User: A phenylalanine on a target helix sits amid this site on a DUF6036 domain-containing protein from Ferrimicrobium. How does the minibinder meet it?

Target: MPNEPLTRTDLIVVLHELADALDAAGIEAQLYIVGGAAMVLGYSARDVTRDVDAQYYPKNAINNVAAAIARRHHLPNDWLNDNAAMFISPVKDDEKRRLFLSKGSVTIQTASAEALLAMKIRASRPRMDNFDIAFLCEHLEITSIVQAVDLYETYYPEDRLPKYALTILRAILKLDK

Starting minibinder: MDKQRRWAEIGAEVLLDYDEQGEINLSPELIESLRALLTAKDDEEFRERFRKVQRAFFRWEDQ

Structure prediction before any mutation:
């Protein structure tokens, strides 16, 4: 059987364990969760995600605790990863990011709907992101291509809108179907 | 009508169209789940079928 994806309850359990362990070790830590986990935790837009994609510091201490959690919960070694961190400028979301959990010197945050939409447009592939983009456009009340492009350019002023993102945005904003 | 379902209907329709055009190669299981989502009669049926879509995606991605 393939590994089951992480539910919202799974995410809550493992993130609290992560924060508890880091706090008990006296480690000051910050995590900024993006991707599908942010969709599950922040908006209940879907029920499951494959992993927790985040930017986090300090990397080595957090990776060590995450590995221990993976062993206890029989999760993949990369259930928590920073693979997407290179695609985001978290400082651009400082005023809008949402608090998920604060425990002592440990802070876990999720990306805002605006930042999530921009990142999903930037990465866009015909996968679950298809539903995430559609959900976020409805949630943010984006009704025109101009609105979507303006939001995207706030986070990626020098990058063109990807072709597949344009396909899904046109479908969402199309009046005749 | 229910806003929570329209975004998912659009999402499913775009993927099915992309598959028909040969731009992506969805599994038979995933295609069936996407089509079933589009015919959900109420919110309860929609939630159950959307859960099946999500899990079918993960199985498709593991191929």
């Amino acid at each position: 059987m393939p590994n089951e994806p992480l539910t919202r309850t799974d995410l809550i359990v493992v993130l609290h364990e992560l924060a508890d362990a880091l706090d008990a070790a006296g480690i000051e830590a910050q995590l900024y969760i993006v991707g599908g986990a942010a969709m599950v935790l922040g908006y209940s837009a879907r029920d499951v995600t494959r992993d927790v994609d985040a930017q986090y510091y300090p990397k080595n201490a957090i990776n060590n605790v995450a590995a221990a959690i993976a062993r206890r919960h029989h999760l993949p070694n990369d259930w928590l990863n920073d693979n997407a961190a290179m695609f985001i400028s978290p400082v651009k979301d400082d005023e809008k990011r949402r608090l998920f959990l604060s425990k002592g010197s440990v802070t876990i945050q999720t990306a805002s709907a605006e930042a999530l939409l921009a990142m999903k447009i930037r990465a866009s592939r015909p996968r679950m992101d298809n539903f995430d983009i559609a959900f976020l456009c409805e949630h943010l009340e984006i009704t025109s291509i101009v609105q979507a492009v303006d939001l995207y350019e706030t986070y990626y002023p020098e990058d063109r809108l990807p072709k597949y993102a344009l396909t899904i945005l046109r479908a969402i904003l199309k009046l005749d179907k | 009508m229910d806003k929570q379902r329209r975004w998912a209907e659009i999402g499913a329709e775009v993927l099915l169209d992309y598959d028909e055009q040969g731009e992506i190669n969805l599994s038979p299981e995933l295609i069936e789940s996407l089509r079933a989502l589009l015919t959900a009669k109420d919110d309860e049926e929609f939630r159950e079928r959307f859960r099946k879509v999500q899990r079918a995606f993960f199985r498709w991605e593991d191929q």

Advisor: All three binder helices surround that residue, Phe131. Helix 1 lies against neighboring target helices, while helix 3 reaches the target loop from Arg46 to Arg50. Every structure and outcome here is a prediction, with no measured affinity behind it.

User: What if binder Ala12 goes to Ile, Leu15 to Met, Leu37 to His and Phe58 to Val?

Advisor: This is predicted to greatly impair binding. The first three positions originally border target Phe131, and Phe58 rests on target Pro5 and Val48 through Arg50. The variant cannot be placed reliably, so the cause is unclear.

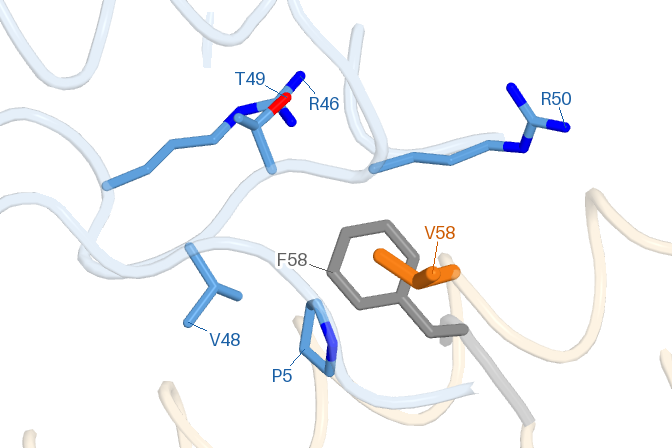
Phe58 to Val near target Pro5, Val48 and Arg50, with the old side chain gray, the new orange and target residues blue. The close-ups each come from a single predicted structure, whose polar contacts are dashed; the description keeps to bonds found in a majority of the models.

User: And Phe57 to Glu with Asp62 to Phe?

Advisor: The pair is predicted to diminish binding. In helix 3, Glu57 keeps target Met128 but loses Arg127 and Phe131, while Phe62 trades a salt bridge to target Arg50 for packing. Either loss could matter.

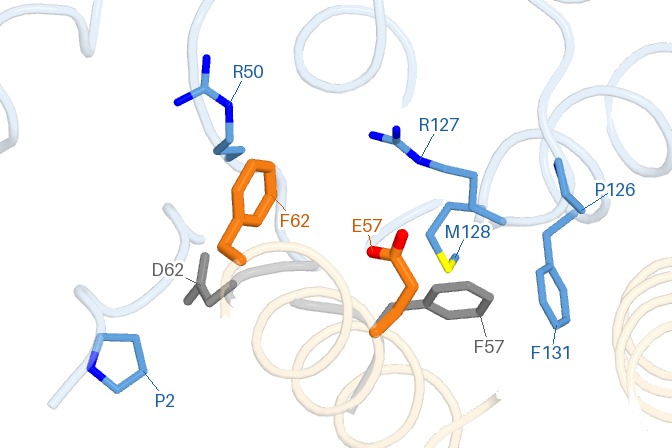
Phe57 to Glu and Asp62 to Phe near target Arg50, Met128 and Phe131.

User: How about Arg51 to Gln, Val53 to Asn, Gln54 to Asn and Glu61 to Gln?

Advisor: They are predicted to severely destabilize the complex, and no dependable pose emerges. They remove charges paired with target Asp47, Arg50 and Arg127, and the shorter Asn54 may miss the target backbone that Gln54 hydrogen-bonds.

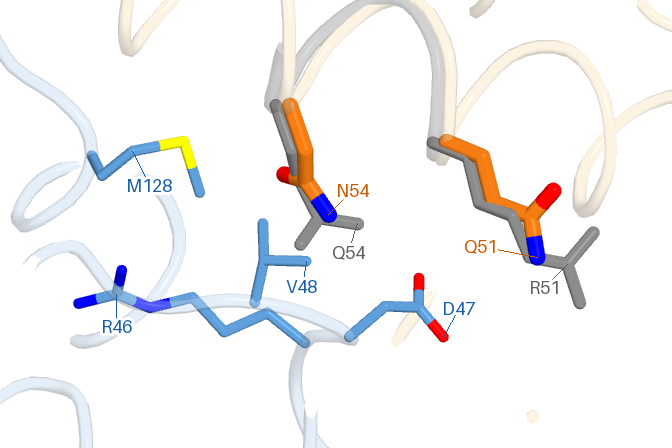
Gln54 to Asn and Arg51 to Gln, overlaid on the earlier pose near target Asp47 and Val48.

User: What does Tyr18 to Thr do?

Advisor: It is expected to give a weaker binder. The helix 1 tyrosine lies against target Pro126 and Tyr164, which threonine only grazes, probably for lack of reach. The starting design remains the current lead.

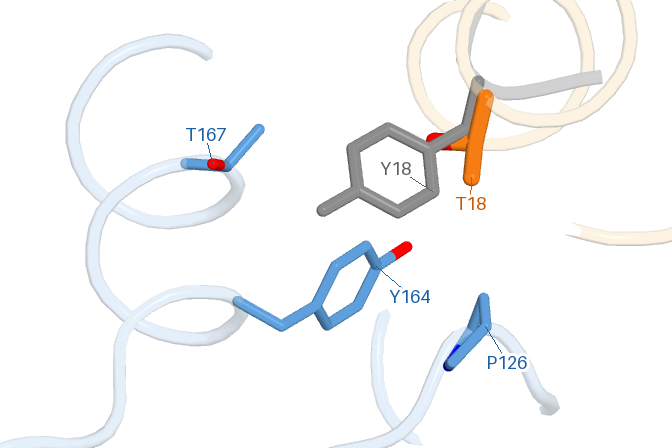
Tyr18 to Thr near target Pro126 and Tyr164.

User: And Gln4 to Lys with Arg55 to Tyr?

Advisor: This round is predicted to improve binding and becomes the current lead. Position 55 exchanges a salt bridge with target Glu4 for contact with Pro5 and Val48, a nonpolar patch that plausibly suits a ring. Position 4 still only brushes target Glu138, though neither mutation is isolated.

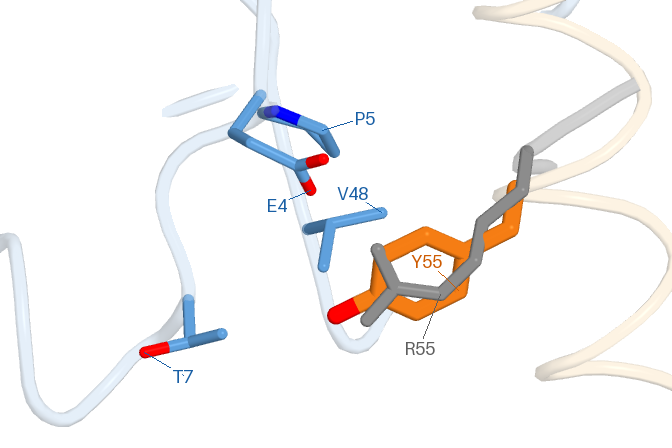
Arg55 to Tyr near target Glu4, Pro5 and Val48.

User: What about Arg6 to Trp and Ile10 to Trp?

Advisor: They are predicted to sharply diminish binding. Trp6 gains contact with target Glu138, while position 10 shifts from target Ile172 to Ala171. The bulky rings may keep helix 1 from seating well.

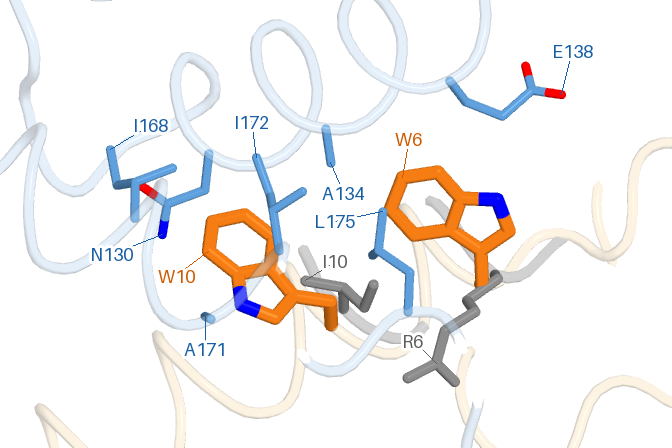
Ile10 to Trp and Arg6 to Trp near target Glu138, Ala171 and Ile172.

User: Suppose Leu15 goes to Val, Phe57 to Ile, Phe58 to His and Glu61 to Gln?

Advisor: That is expected to be a much weaker binder. Positions 15 and 57 both leave target Phe131, His58 loses target Val48 and Thr49, and Gln61 cannot form salt bridges. The damage may be cumulative.

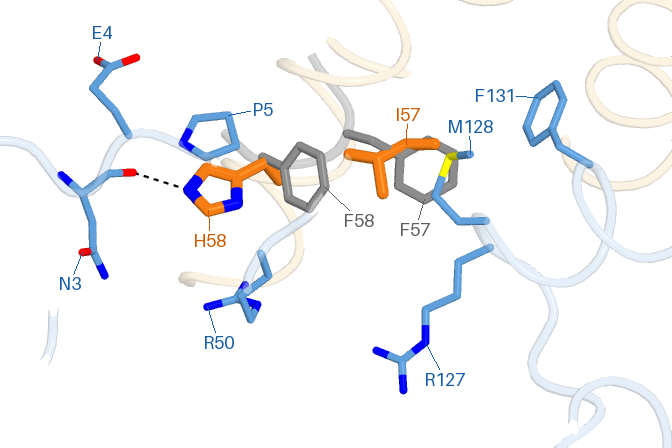
Phe58 to His and Phe57 to Ile near target Pro5, Met128 and Phe131.

User: And Lys4 to Leu, Arg6 to Asp, Ile10 to Phe and Val14 to Asn?

Advisor: These helix 1 mutations are predicted to badly impair binding. Ile10 normally meets target Ile172, where phenylalanine might crowd, but without a trustworthy pose that is conjecture.

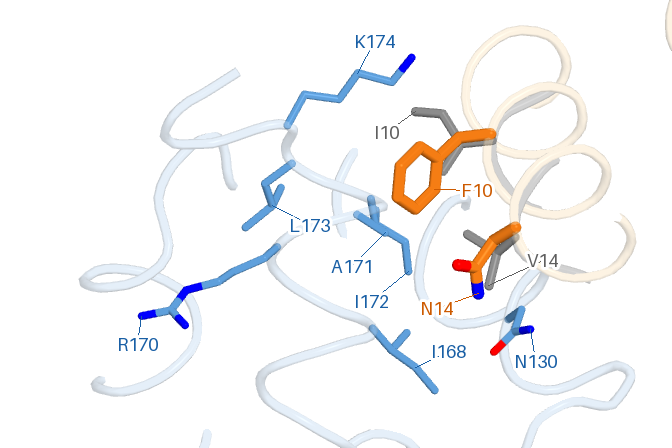
Ile10 to Phe and Val14 to Asn, overlaid on the earlier pose near target Ala171 and Ile172.

User: What of Arg6 to Leu, Ile10 to Phe, Gly11 to Ala and Gln54 to Glu?

Advisor: The set is predicted to strongly destabilize the complex, leaving its arrangement uncertain. Glu54 would bring negative charge beside target Asp47, and Ala11 would add bulk near target Asn130 and Phe131. Both are plausible liabilities.

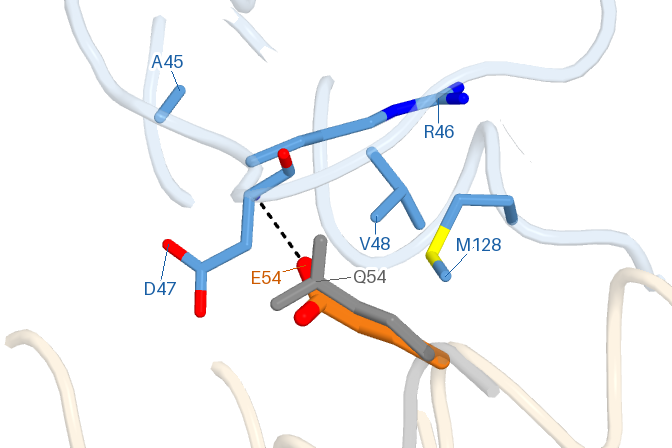
Gln54 to Glu near target Asp47 and Val48.

User: How does Trp7 to Asp fare?

Advisor: It is predicted to impair binding. The helix 1 tryptophan covers target Phe131, Ala134 and Phe135. Aspartate keeps only Ala134 and sits near target Glu138, which probably repels it.

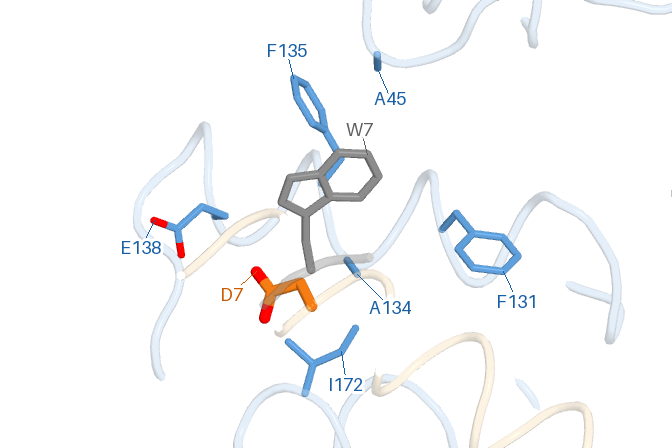
Trp7 to Asp near target Phe131, Ala134 and Glu138.

User: And Trp7 to Ala?

Advisor: This is predicted to boost binding and is carried forward. Ala7 fits against target Ala134, Phe135 and Glu138. Binder Lys3 gains a salt bridge to target Glu141, and binder Lys4 a hydrogen bond to target Ser44's backbone. A small, neutral residue may let the helix settle without aspartate's repulsion.

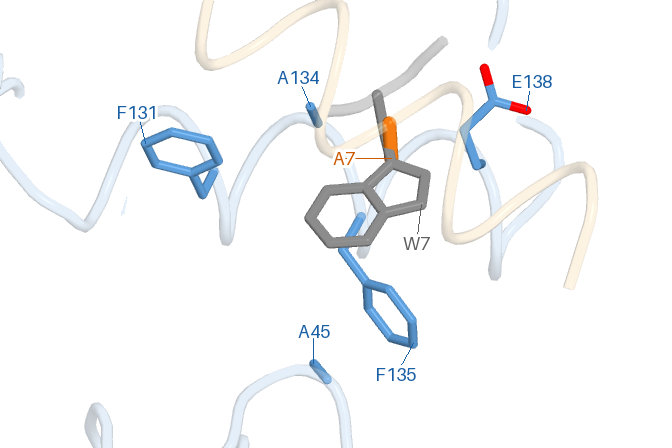
Trp7 to Ala near target Ala134, Phe135 and Glu138.

User: What happens with Phe58 to Asp?

Advisor: It is predicted to greatly diminish binding. Aspartate forms a salt bridge with target Arg50 but loses the packing along Val48 through Arg50 and a backbone hydrogen bond. The charge pair apparently cannot replace the ring's fit.

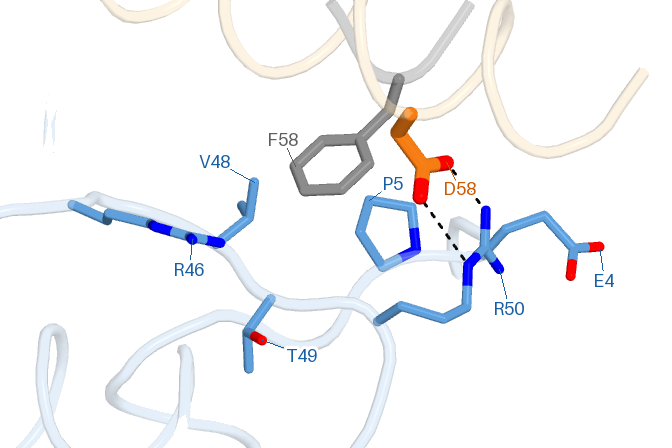
Phe58 to Asp near target Pro5, Val48 and Arg50.

User: And Val14 to Ala with Tyr18 to Gln?

Advisor: Predicted binding is essentially unchanged, so the current lead stays. Ala14 retains target Ala171 and Ile172. Gln18 gives up target Pro126 but hydrogen-bonds to Asn130 and Tyr164, perhaps an even trade.

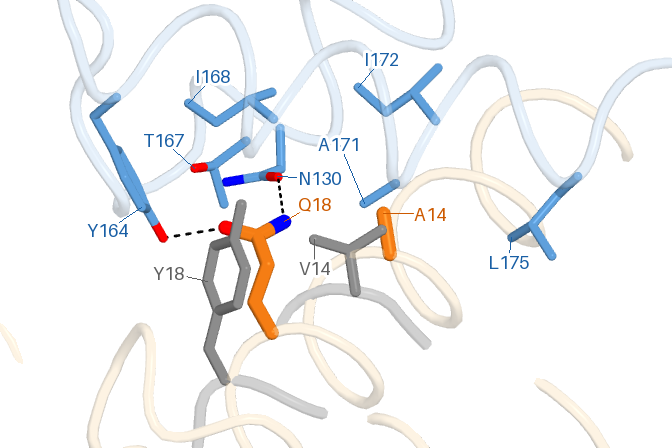
Tyr18 to Gln and Val14 to Ala near target Asn130, Tyr164 and Ala171.

User: What about Leu15 to Met, Tyr18 to Phe, Phe50 to Leu and Phe58 to Trp?

Advisor: The result is expected to be a far weaker binder. Positions 15 and 50 loosen from target Phe131, and Trp58 leaves target Val48 for the target's N-terminus. Binder Gln54 also loses hydrogen bonds, suggesting that helix 3 is displaced.

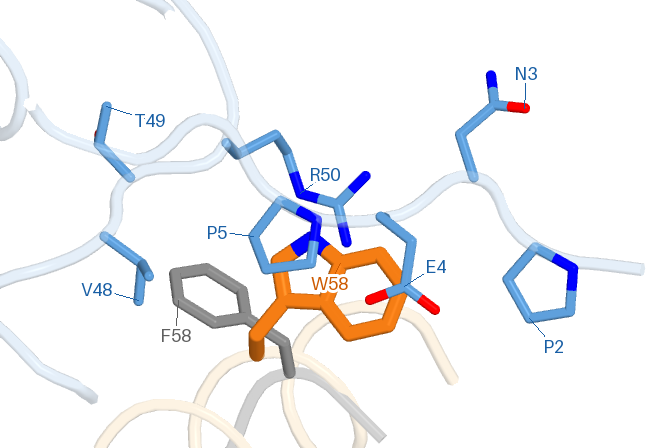
Phe58 to Trp near target Pro2, Pro5 and Arg50.

User: And Arg6 to Leu with Arg51 to Ser?

Advisor: They are predicted to destabilize the complex. Both arginines only skim the target, and Leu6 even gains packing against target Glu138, so contacts explain little. Losing positive charge near target Glu138 and Asp47 may contribute.

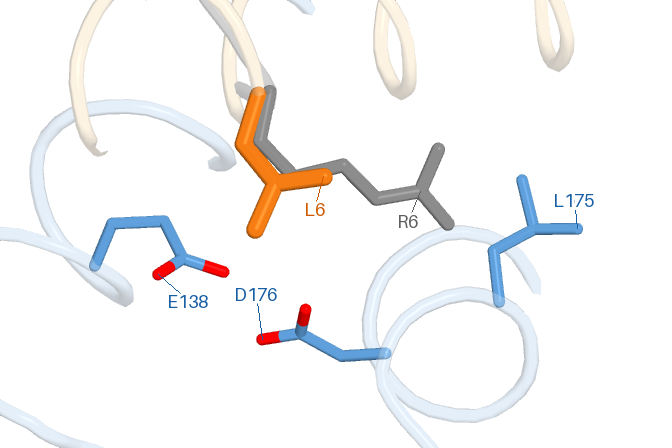
Arg6 to Leu near target Glu138 and Asp176.

User: What comes of Asp2 to Ser, Val14 to Ala, Asn25 to Asp and Phe57 to Ile?

Advisor: This round is predicted to stabilize the complex, and all four are kept. Ile57 touches target Met128 and Phe131 instead of Arg127 and Met128. Ala14 eases off target Ala171 and Ile172, perhaps making room for the new hydrogen bonds from binder Gly11 and Tyr18 to target Asn130. Positions 2 and 25 make no lasting contact, and no single mutation can be credited.

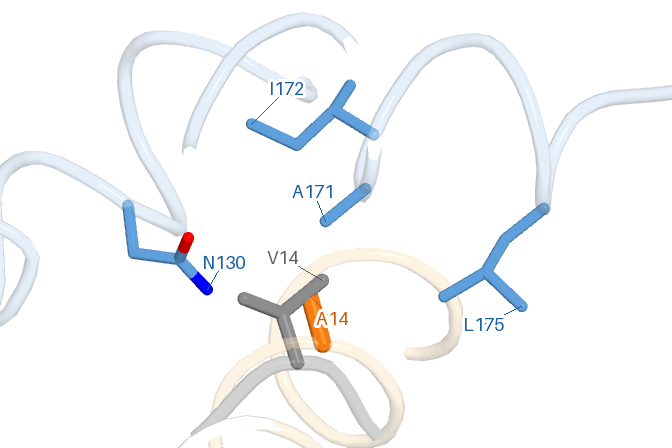
Val14 to Ala near target Asn130, Ala171 and Ile172.

User: And Tyr18 to Gln with Trp60 to Phe?

Advisor: The pair is predicted to improve binding and becomes the current lead. Gln18 leaves target Pro126, keeps the hydrogen bond to Asn130 and adds one to Tyr164. Phe60 lies against target Arg127, as tryptophan does. Since Gln18 with Ala14 is neutral in the earlier round, the gain may depend on Phe60 or the other intervening mutations.

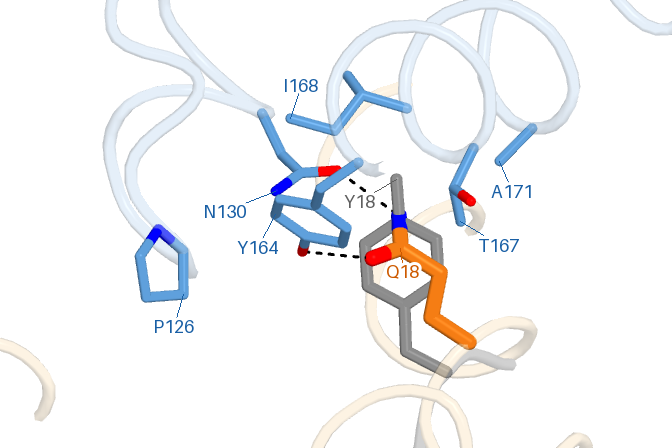
Tyr18 to Gln near target Asn130, Tyr164 and Thr167.

User: Which design is best overall?

Advisor: The current lead, which is expected to be a much stronger binder than the start. It carries Ser2, Lys4, Ala7, Ala14, Gln18, Asp25, Tyr55, Ile57 and Phe60.

Final minibinder: MSKKRRAAEIGAEALLDQDEQGEIDLSPELIESLRALLTAKDDEEFRERFRKVQYAIFRFEDQ

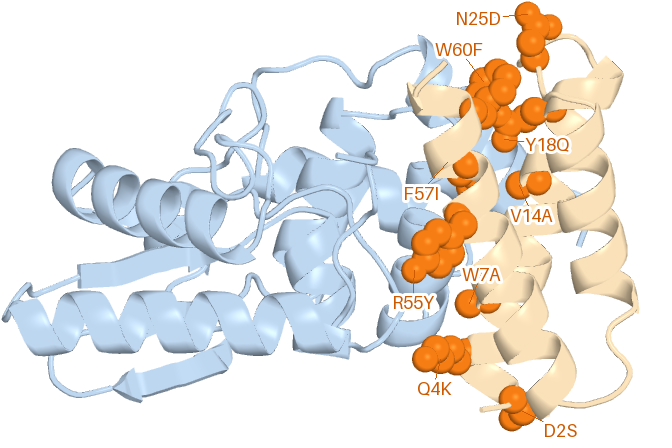
The final complex, with the target pale blue, the binder pale orange and side chains that differ from the start as orange spheres.

User: So what does this target want from a binder?

Advisor: The predictions favor a nonpolar cradle around target Phe131, built from binder Ala12, Leu15, Leu34, Phe50, Val53 and Ile57. On helix 3, they favor Gln54 hydrogen-bonding to target Asp47 and Val48, Tyr55 and Phe58 covering target Pro5 and Val48, and acidic residues at 61 and 62 facing target Arg127 and Arg50. On helix 1, they favor small, neutral residues at 7, 11 and 14, and a side chain at 18 long enough to reach target Asn130 and Tyr164.

Single mutations argue against aspartate at binder positions 7 or 58 and threonine at 18. Combined mutations suggest, less certainly, avoiding aromatics at 10 and leaving binder Arg6, Gln54 and Phe58 unchanged.